# Shaping a minibinder against an AraC-type DNA-binding protein

The target, an AraC-type DNA-binding protein from Hyphomicrobiales (possibly one domain of it): MWGQDGSRTSPSRSFVRVKLRAVIEARLADRALDASLVASAAGVSVRYANAVLADENTSIVQLIQARRLARCRQALGDPLQGGRTVSEIAYGWGFSDMTHFGRRFKLAYGVLPSALRRRVGQTL

The starting binder, 93 residues long: MPELFAEVLNELFEILQQFQKELEAASGGSEEELRELYERYYQRLEERREEAVARYRANGQSPEALAAMLEQIDEVFVALREDYRAVLAEARQ

The site centres on a target helix bearing F15, V18, K19 and A22, which binder helix 1 covers with hydrophobic side chains. Binder helix 3 meets a more polar strip, including target S12, S14, R17, R21 and E25. All structures and binding outcomes here are computed predictions, and none comes from an experiment.

Each mutant is made from the best design so far, called the working design, and compared with it.

## The hydrophobic face and helix 3

Binder L16 rests against target F15, while binder E64 touches target Q74 near the like-charged D78. Would L16I/E64K hurt how this binder sticks? Yes, it is predicted to hurt badly. No reliable binding arrangement emerges, so the contacts cannot show which replacement is responsible.

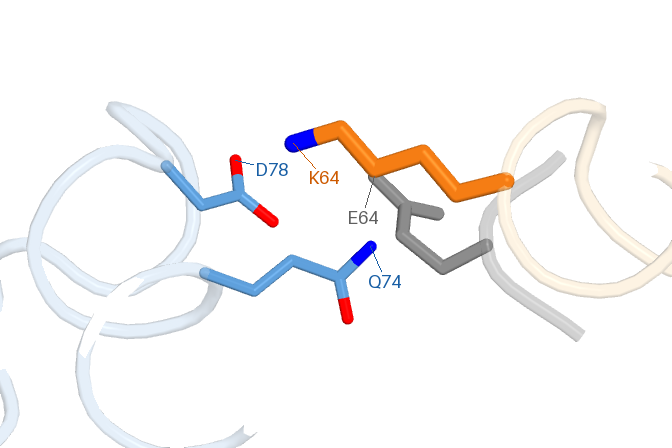
E64K beside target Q74 and D78, with the old side chain gray, the new one orange and target residues blue. Only one of the repeated predictions is pictured each time, with dashes for its possible hydrogen bonds; only those that persist from model to model count as bonds in the text.

Binder F77 makes no lasting contact with the target. Is F77I worth pursuing? No, it is expected to bind worse. I77 makes none either, but the binder shifts and its F13 trades target F15 for V23. The aromatic ring at 77 may help hold the binder's helices in position.

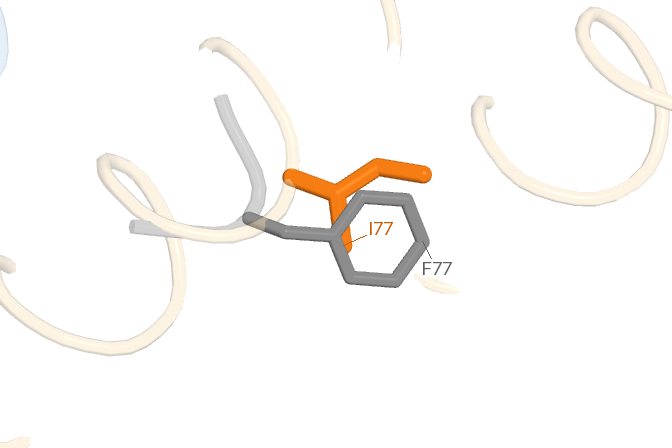
F77I, with no target residue near enough to draw.

Binder V78 grazes target R17, and binder E82 forms a salt bridge with that arginine. How does V78R/E82R alter the interaction? Predicted binding is greatly diminished, and the binder has no dependable placement. Repulsion between the new arginines and target R17 is a plausible cause.

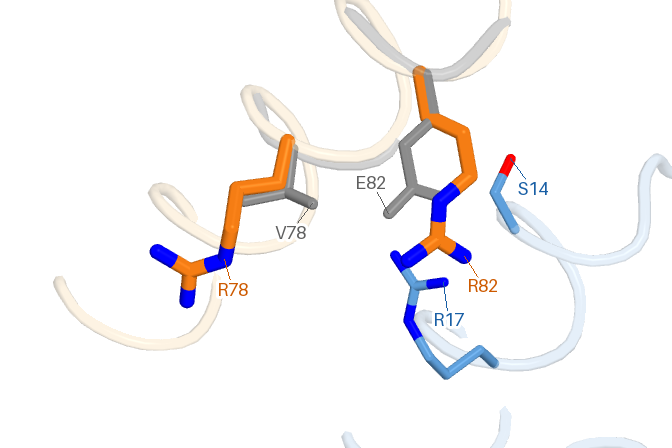
V78R/E82R laid onto the earlier design's pose, with target S14 and R17.

Binder M1 has no stable target contact, and binder Q72 lies against target E25. Is M1S/Q72L likely to hurt? No, it should actually help. S1 stays free, L72 packs against target R21, A22 and E25, and binder E82 gains a hydrogen bond to target S14. Leucine plausibly suits the alanine and the carbon stems of its charged neighbours, though neither replacement is tested alone. Both enter the working design.

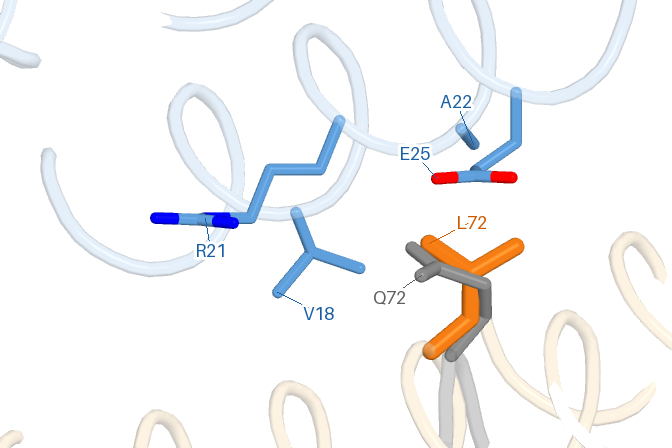
Q72L with target V18, R21, A22 and E25.

Binder Q17 has no regular partner on the target, while binder D83 hydrogen-bonds to target S12. Would Q17S/D83F weaken binding? Yes, the prediction is much worse, with no convincing complex. Phenylalanine cannot make that side-chain hydrogen bond, but the effects of the two replacements cannot be separated here.

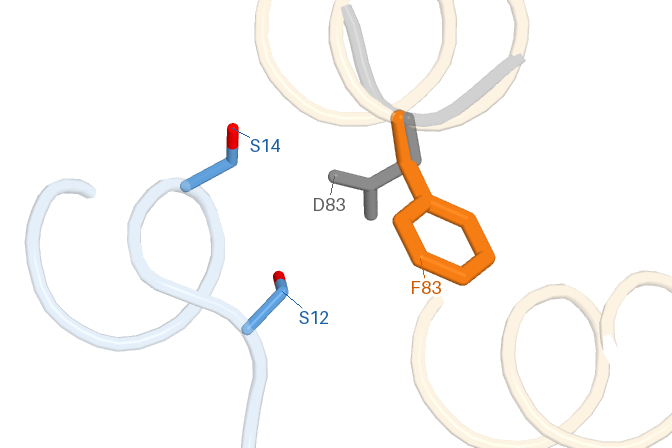
D83F laid onto the earlier design's pose, with target S12 and S14.

Binder A68 only just reaches target E25 and R71. Is A68I worth pursuing? Yes, it is predicted to bind better. I68 settles against both residues, probably filling space that alanine's methyl group leaves open. A68I joins the working design.

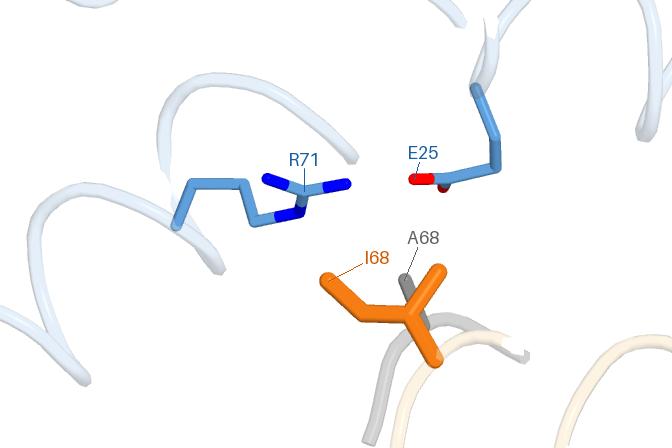
A68I with target E25 and R71.

## Around target S14 and A22

Binder A79 sits against target S14. How does A79V change the interaction? Modelled binding falls sharply. V79 touches target S14 and F15, but the binder moves: its F13 loses target F15 and V18, and its Q20 loses a hydrogen bond to target S12. In this background, the extra bulk seems to displace helix 1, outweighing a new salt bridge from binder E75 to target R21.

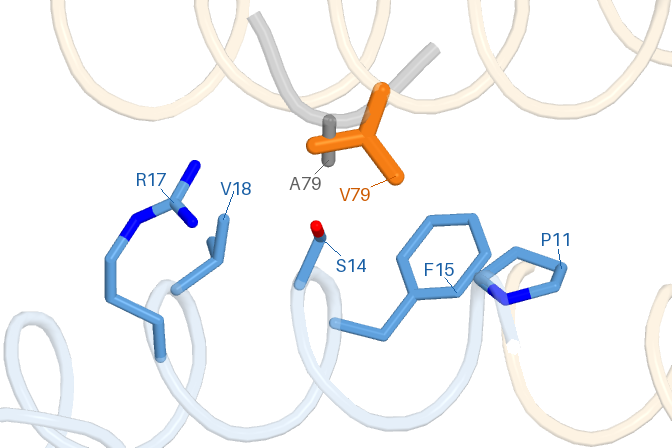
A79V with target P11, S14, F15, R17 and V18.

In the working design, binder Q17 now touches target W2, and binder A79 still meets target S14. Is Q17Y/A79N likely to do harm? Yes, a large loss is predicted, and the binder cannot be placed with confidence. Crowding at 79 is possible, but the tyrosine may also contribute.

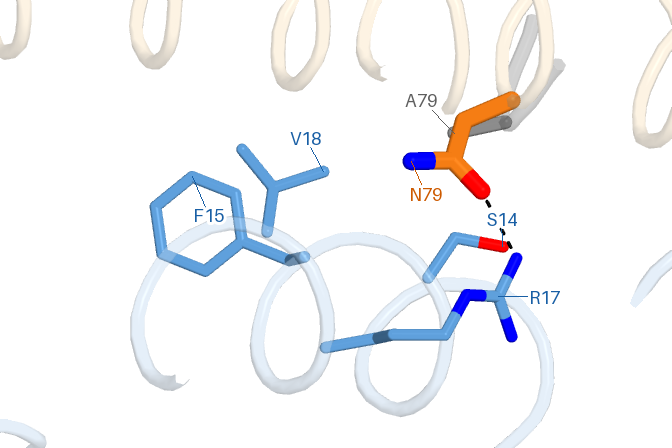
A79N with target S14, F15, R17 and V18.

Binder L16 contacts target F15, while binder E82 touches and hydrogen-bonds to target S14 and pairs with target R17. Would L16Q/E82W hurt binding? Yes, it is expected to hurt severely. Q16 still meets target F15, but W82 merely brushes target S14. The lost polar bonds, a less hydrophobic residue at 16, or both could explain this.

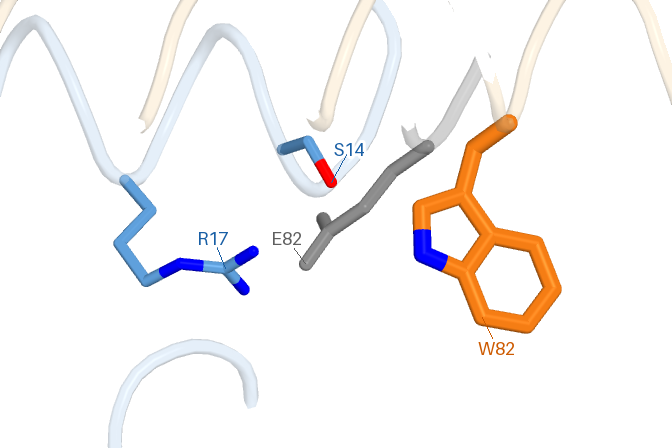
E82W with target S14 and R17.

Binder L9 now only skims target A22, and binder A79 lies against target S14. Is L9M/A79V worth pursuing? Yes, predicted binding improves. Binder M9 and F5 both pack against target A22, and V79 meets target S14 and F15, although binder E82 loses its salt bridge.

A79V alone fares far worse on the same background, so L9M makes the difference when valine is present. Flexible methionine may let helix 1 seat itself in a way that accommodates V79. L9M alone is untested, and both replacements are carried forward.

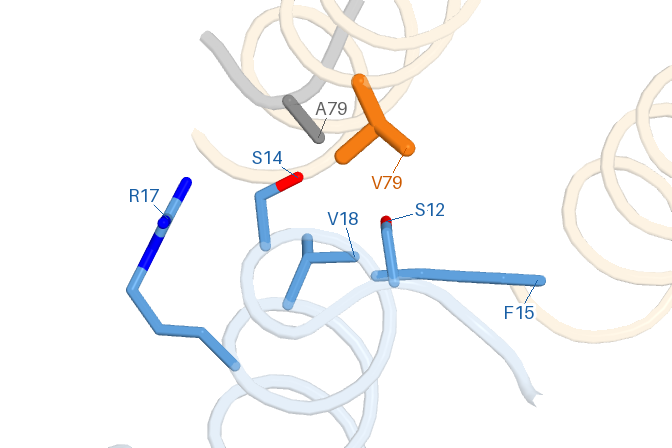
A79V with target S12, S14, F15, R17 and V18.

Binder L72 rests on target R21 and A22. What does L72I do to the interaction? It is predicted to diminish it. I72 keeps only target A22, and the binder shifts, drawing its F13 and Q17 off target F15. The two side chains are equal in size, so branching next to the backbone probably fits less well here.

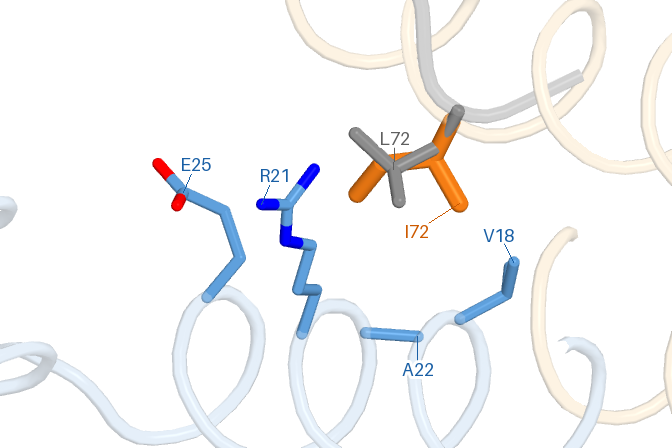
L72I with target V18, R21, A22 and E25.

## The polar rim and the flanks of helix 1

Binder E82 hydrogen-bonds to target S14. Is E82S likely to hurt? Yes, weaker binding is expected. S82 holds no lasting contact, and the binder also loses some packing against target F15 and R71 while picking up target W2. Serine is probably too short to reach glutamate's partner.

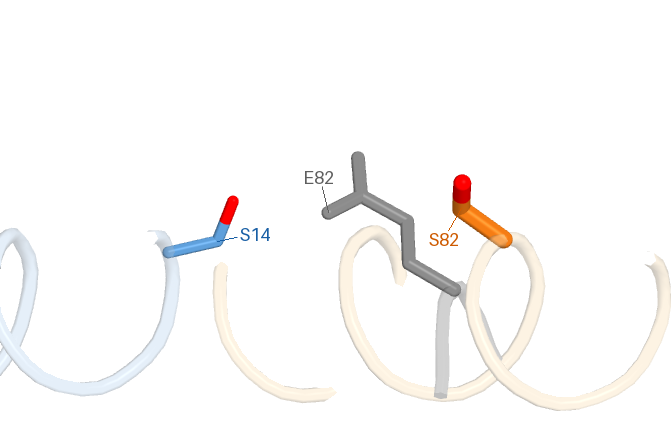
E82S with target S14.

Binder D83 hydrogen-bonds to target S12. Would D83N loosen the binder's hold? No, the prediction shows no real effect. N83 does not keep the bond, which suggests that neither that bond nor the aspartate's charge contributes much. The working design keeps D83.

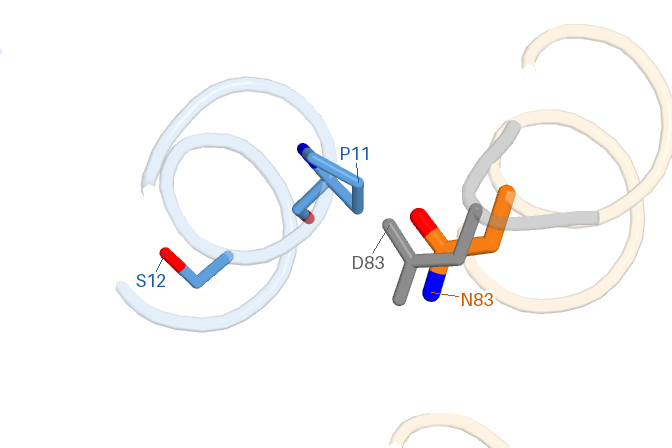
D83N with target P11 and S12.

Binder P2 lightly touches target A26, and binder Q17 now lies against target F15. Is P2S/Q17S worth pursuing? Not for binding, which is predicted to stay about the same. Each serine makes glancing contact with its predecessor's partner, so the packing from Q17 appears dispensable. Neither replacement is kept.

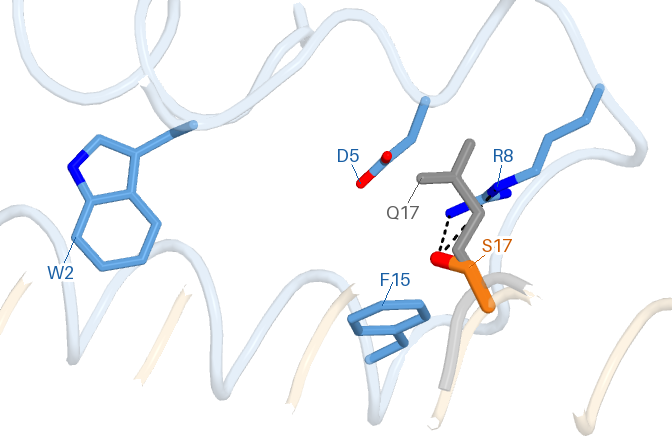
Q17S with target W2, D5, R8 and F15.

Binder M9 covers target A22, and binder E64 touches target Q74. How does M9R/E64R alter the interaction? Computed binding drops steeply, leaving no trustworthy arrangement. A charge at 9 probably suits the nonpolar patch poorly, although position 64 could also be responsible, since the earlier mutant with a positive charge there fares just as badly.

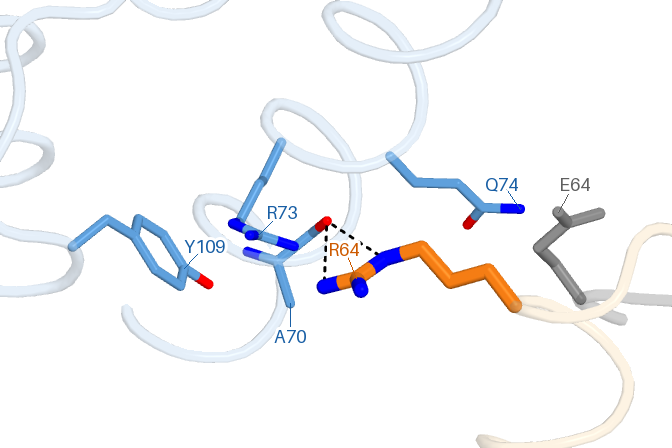
E64R with target A70, R73, Q74 and Y109.

## From the target's S12 loop to A26

Binder V78 now has no consistent target contact, and binder D83 bonds to target S12. Is V78A/D83Y likely to hurt? No, it is predicted to help. A78 stays clear of the target, while Y83 hydrogen-bonds to both the side chain and backbone of target S12 and packs against S12 and F15. Binder Q20 also gains contact with target T9 and a hydrogen bond to the backbone of target S10.

Tyrosine's pairing of a ring with a hydroxyl is the likely reason, and phenylalanine in the earlier Q17S/D83F lacks that hydroxyl. No mutant isolates D83Y, however. Both replacements enter the working design.

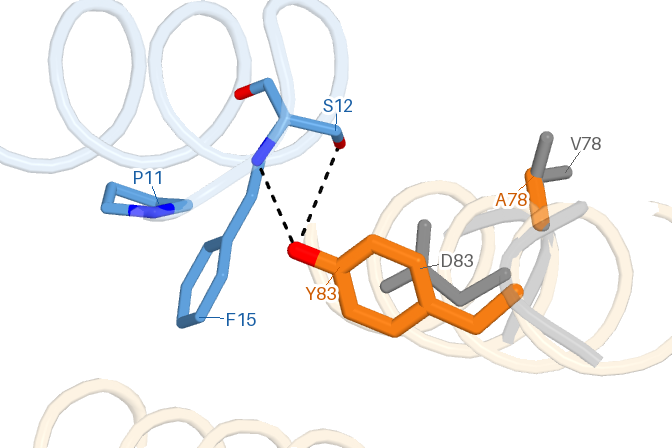
V78A/D83Y with target P11, S12 and F15.

Binder P2 grazes target A26. Would P2A hurt binding? No, it is expected to make little difference. A2 touches target A26 just as lightly, suggesting a tolerant position, and the replacement is not adopted.

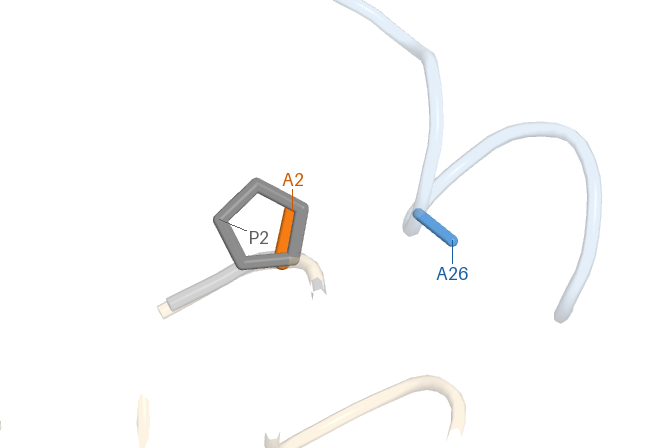
P2A with target A26.

Binder F13 nestles among target F15, V18, K19 and A22, and binder E82 hydrogen-bonds to target S14. Is F13W/E82K worth pursuing? No, it is predicted to bind far worse. W13 retains only target F15 and K19, while K82 keeps the hydrogen bond but brings a positive charge near target R17. Binder Q20 and Y83 lose their bonds to the target loop's backbone. An oversized ring, charge repulsion, or both may be responsible.

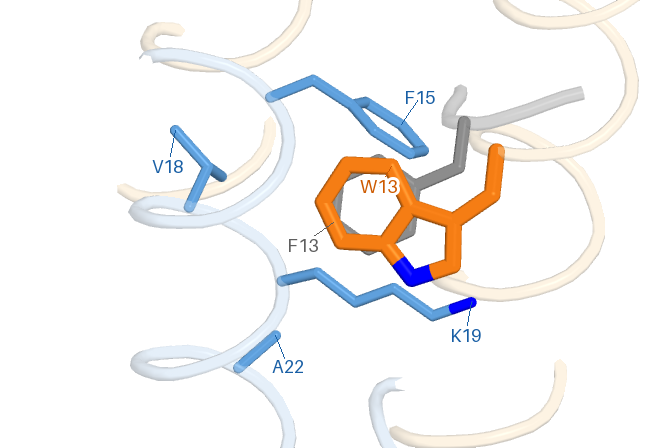
F13W with target F15, V18, K19 and A22.

## The whole interface

The best design carries M1S/L9M/A68I/Q72L/V78A/A79V/D83Y. It is predicted to bind far better than the starting binder, and its interface is modelled with confidence.

Its sequence: SPELFAEVMNELFEILQQFQKELEAASGGSEEELRELYERYYQRLEERREEAVARYRANGQSPEALAIMLELIDEVFAVLREYYRAVLAEARQ

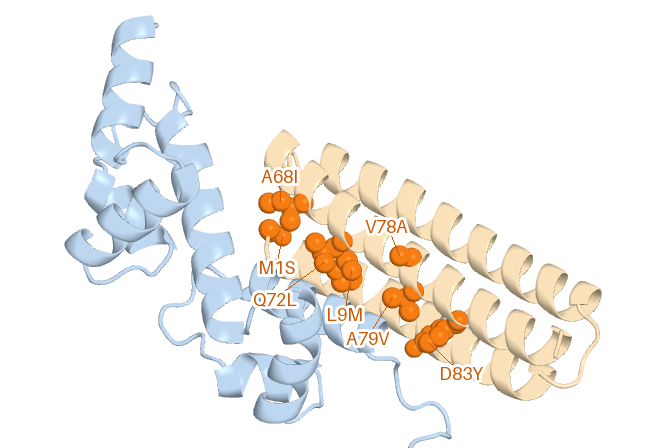
The final complex, with the target pale blue, the binder pale orange and side chains that differ from the start as orange spheres.

On binder helix 1, the predictions favor a hydrophobic face of F5, M9, F13 and L16 covering the target helix from F15 to A26, with binder Q20 reaching the preceding loop.

On binder helix 3, they favor aliphatic side chains against the stems of charged target residues: isoleucine at 68 against E25 and R71, and leucine rather than isoleucine at 72 against R21. Binder E75 adds a salt bridge to target R21. Further along, the preferred residues are a glutamate at 82, long enough to reach target S14, and a tyrosine at 83 that bonds to target S12 while leaning on F15. Valine at 79 is favored only alongside M9.

The predictions argue against shortening binder E82 or swapping binder F77 for isoleucine, even though F77 lies outside the contact surface. They also suggest avoiding new positive charges facing this arginine-rich site. Every mutant that adds one, at binder position 9, 64, 78 or 82, is predicted to bind far worse, though each carries two replacements.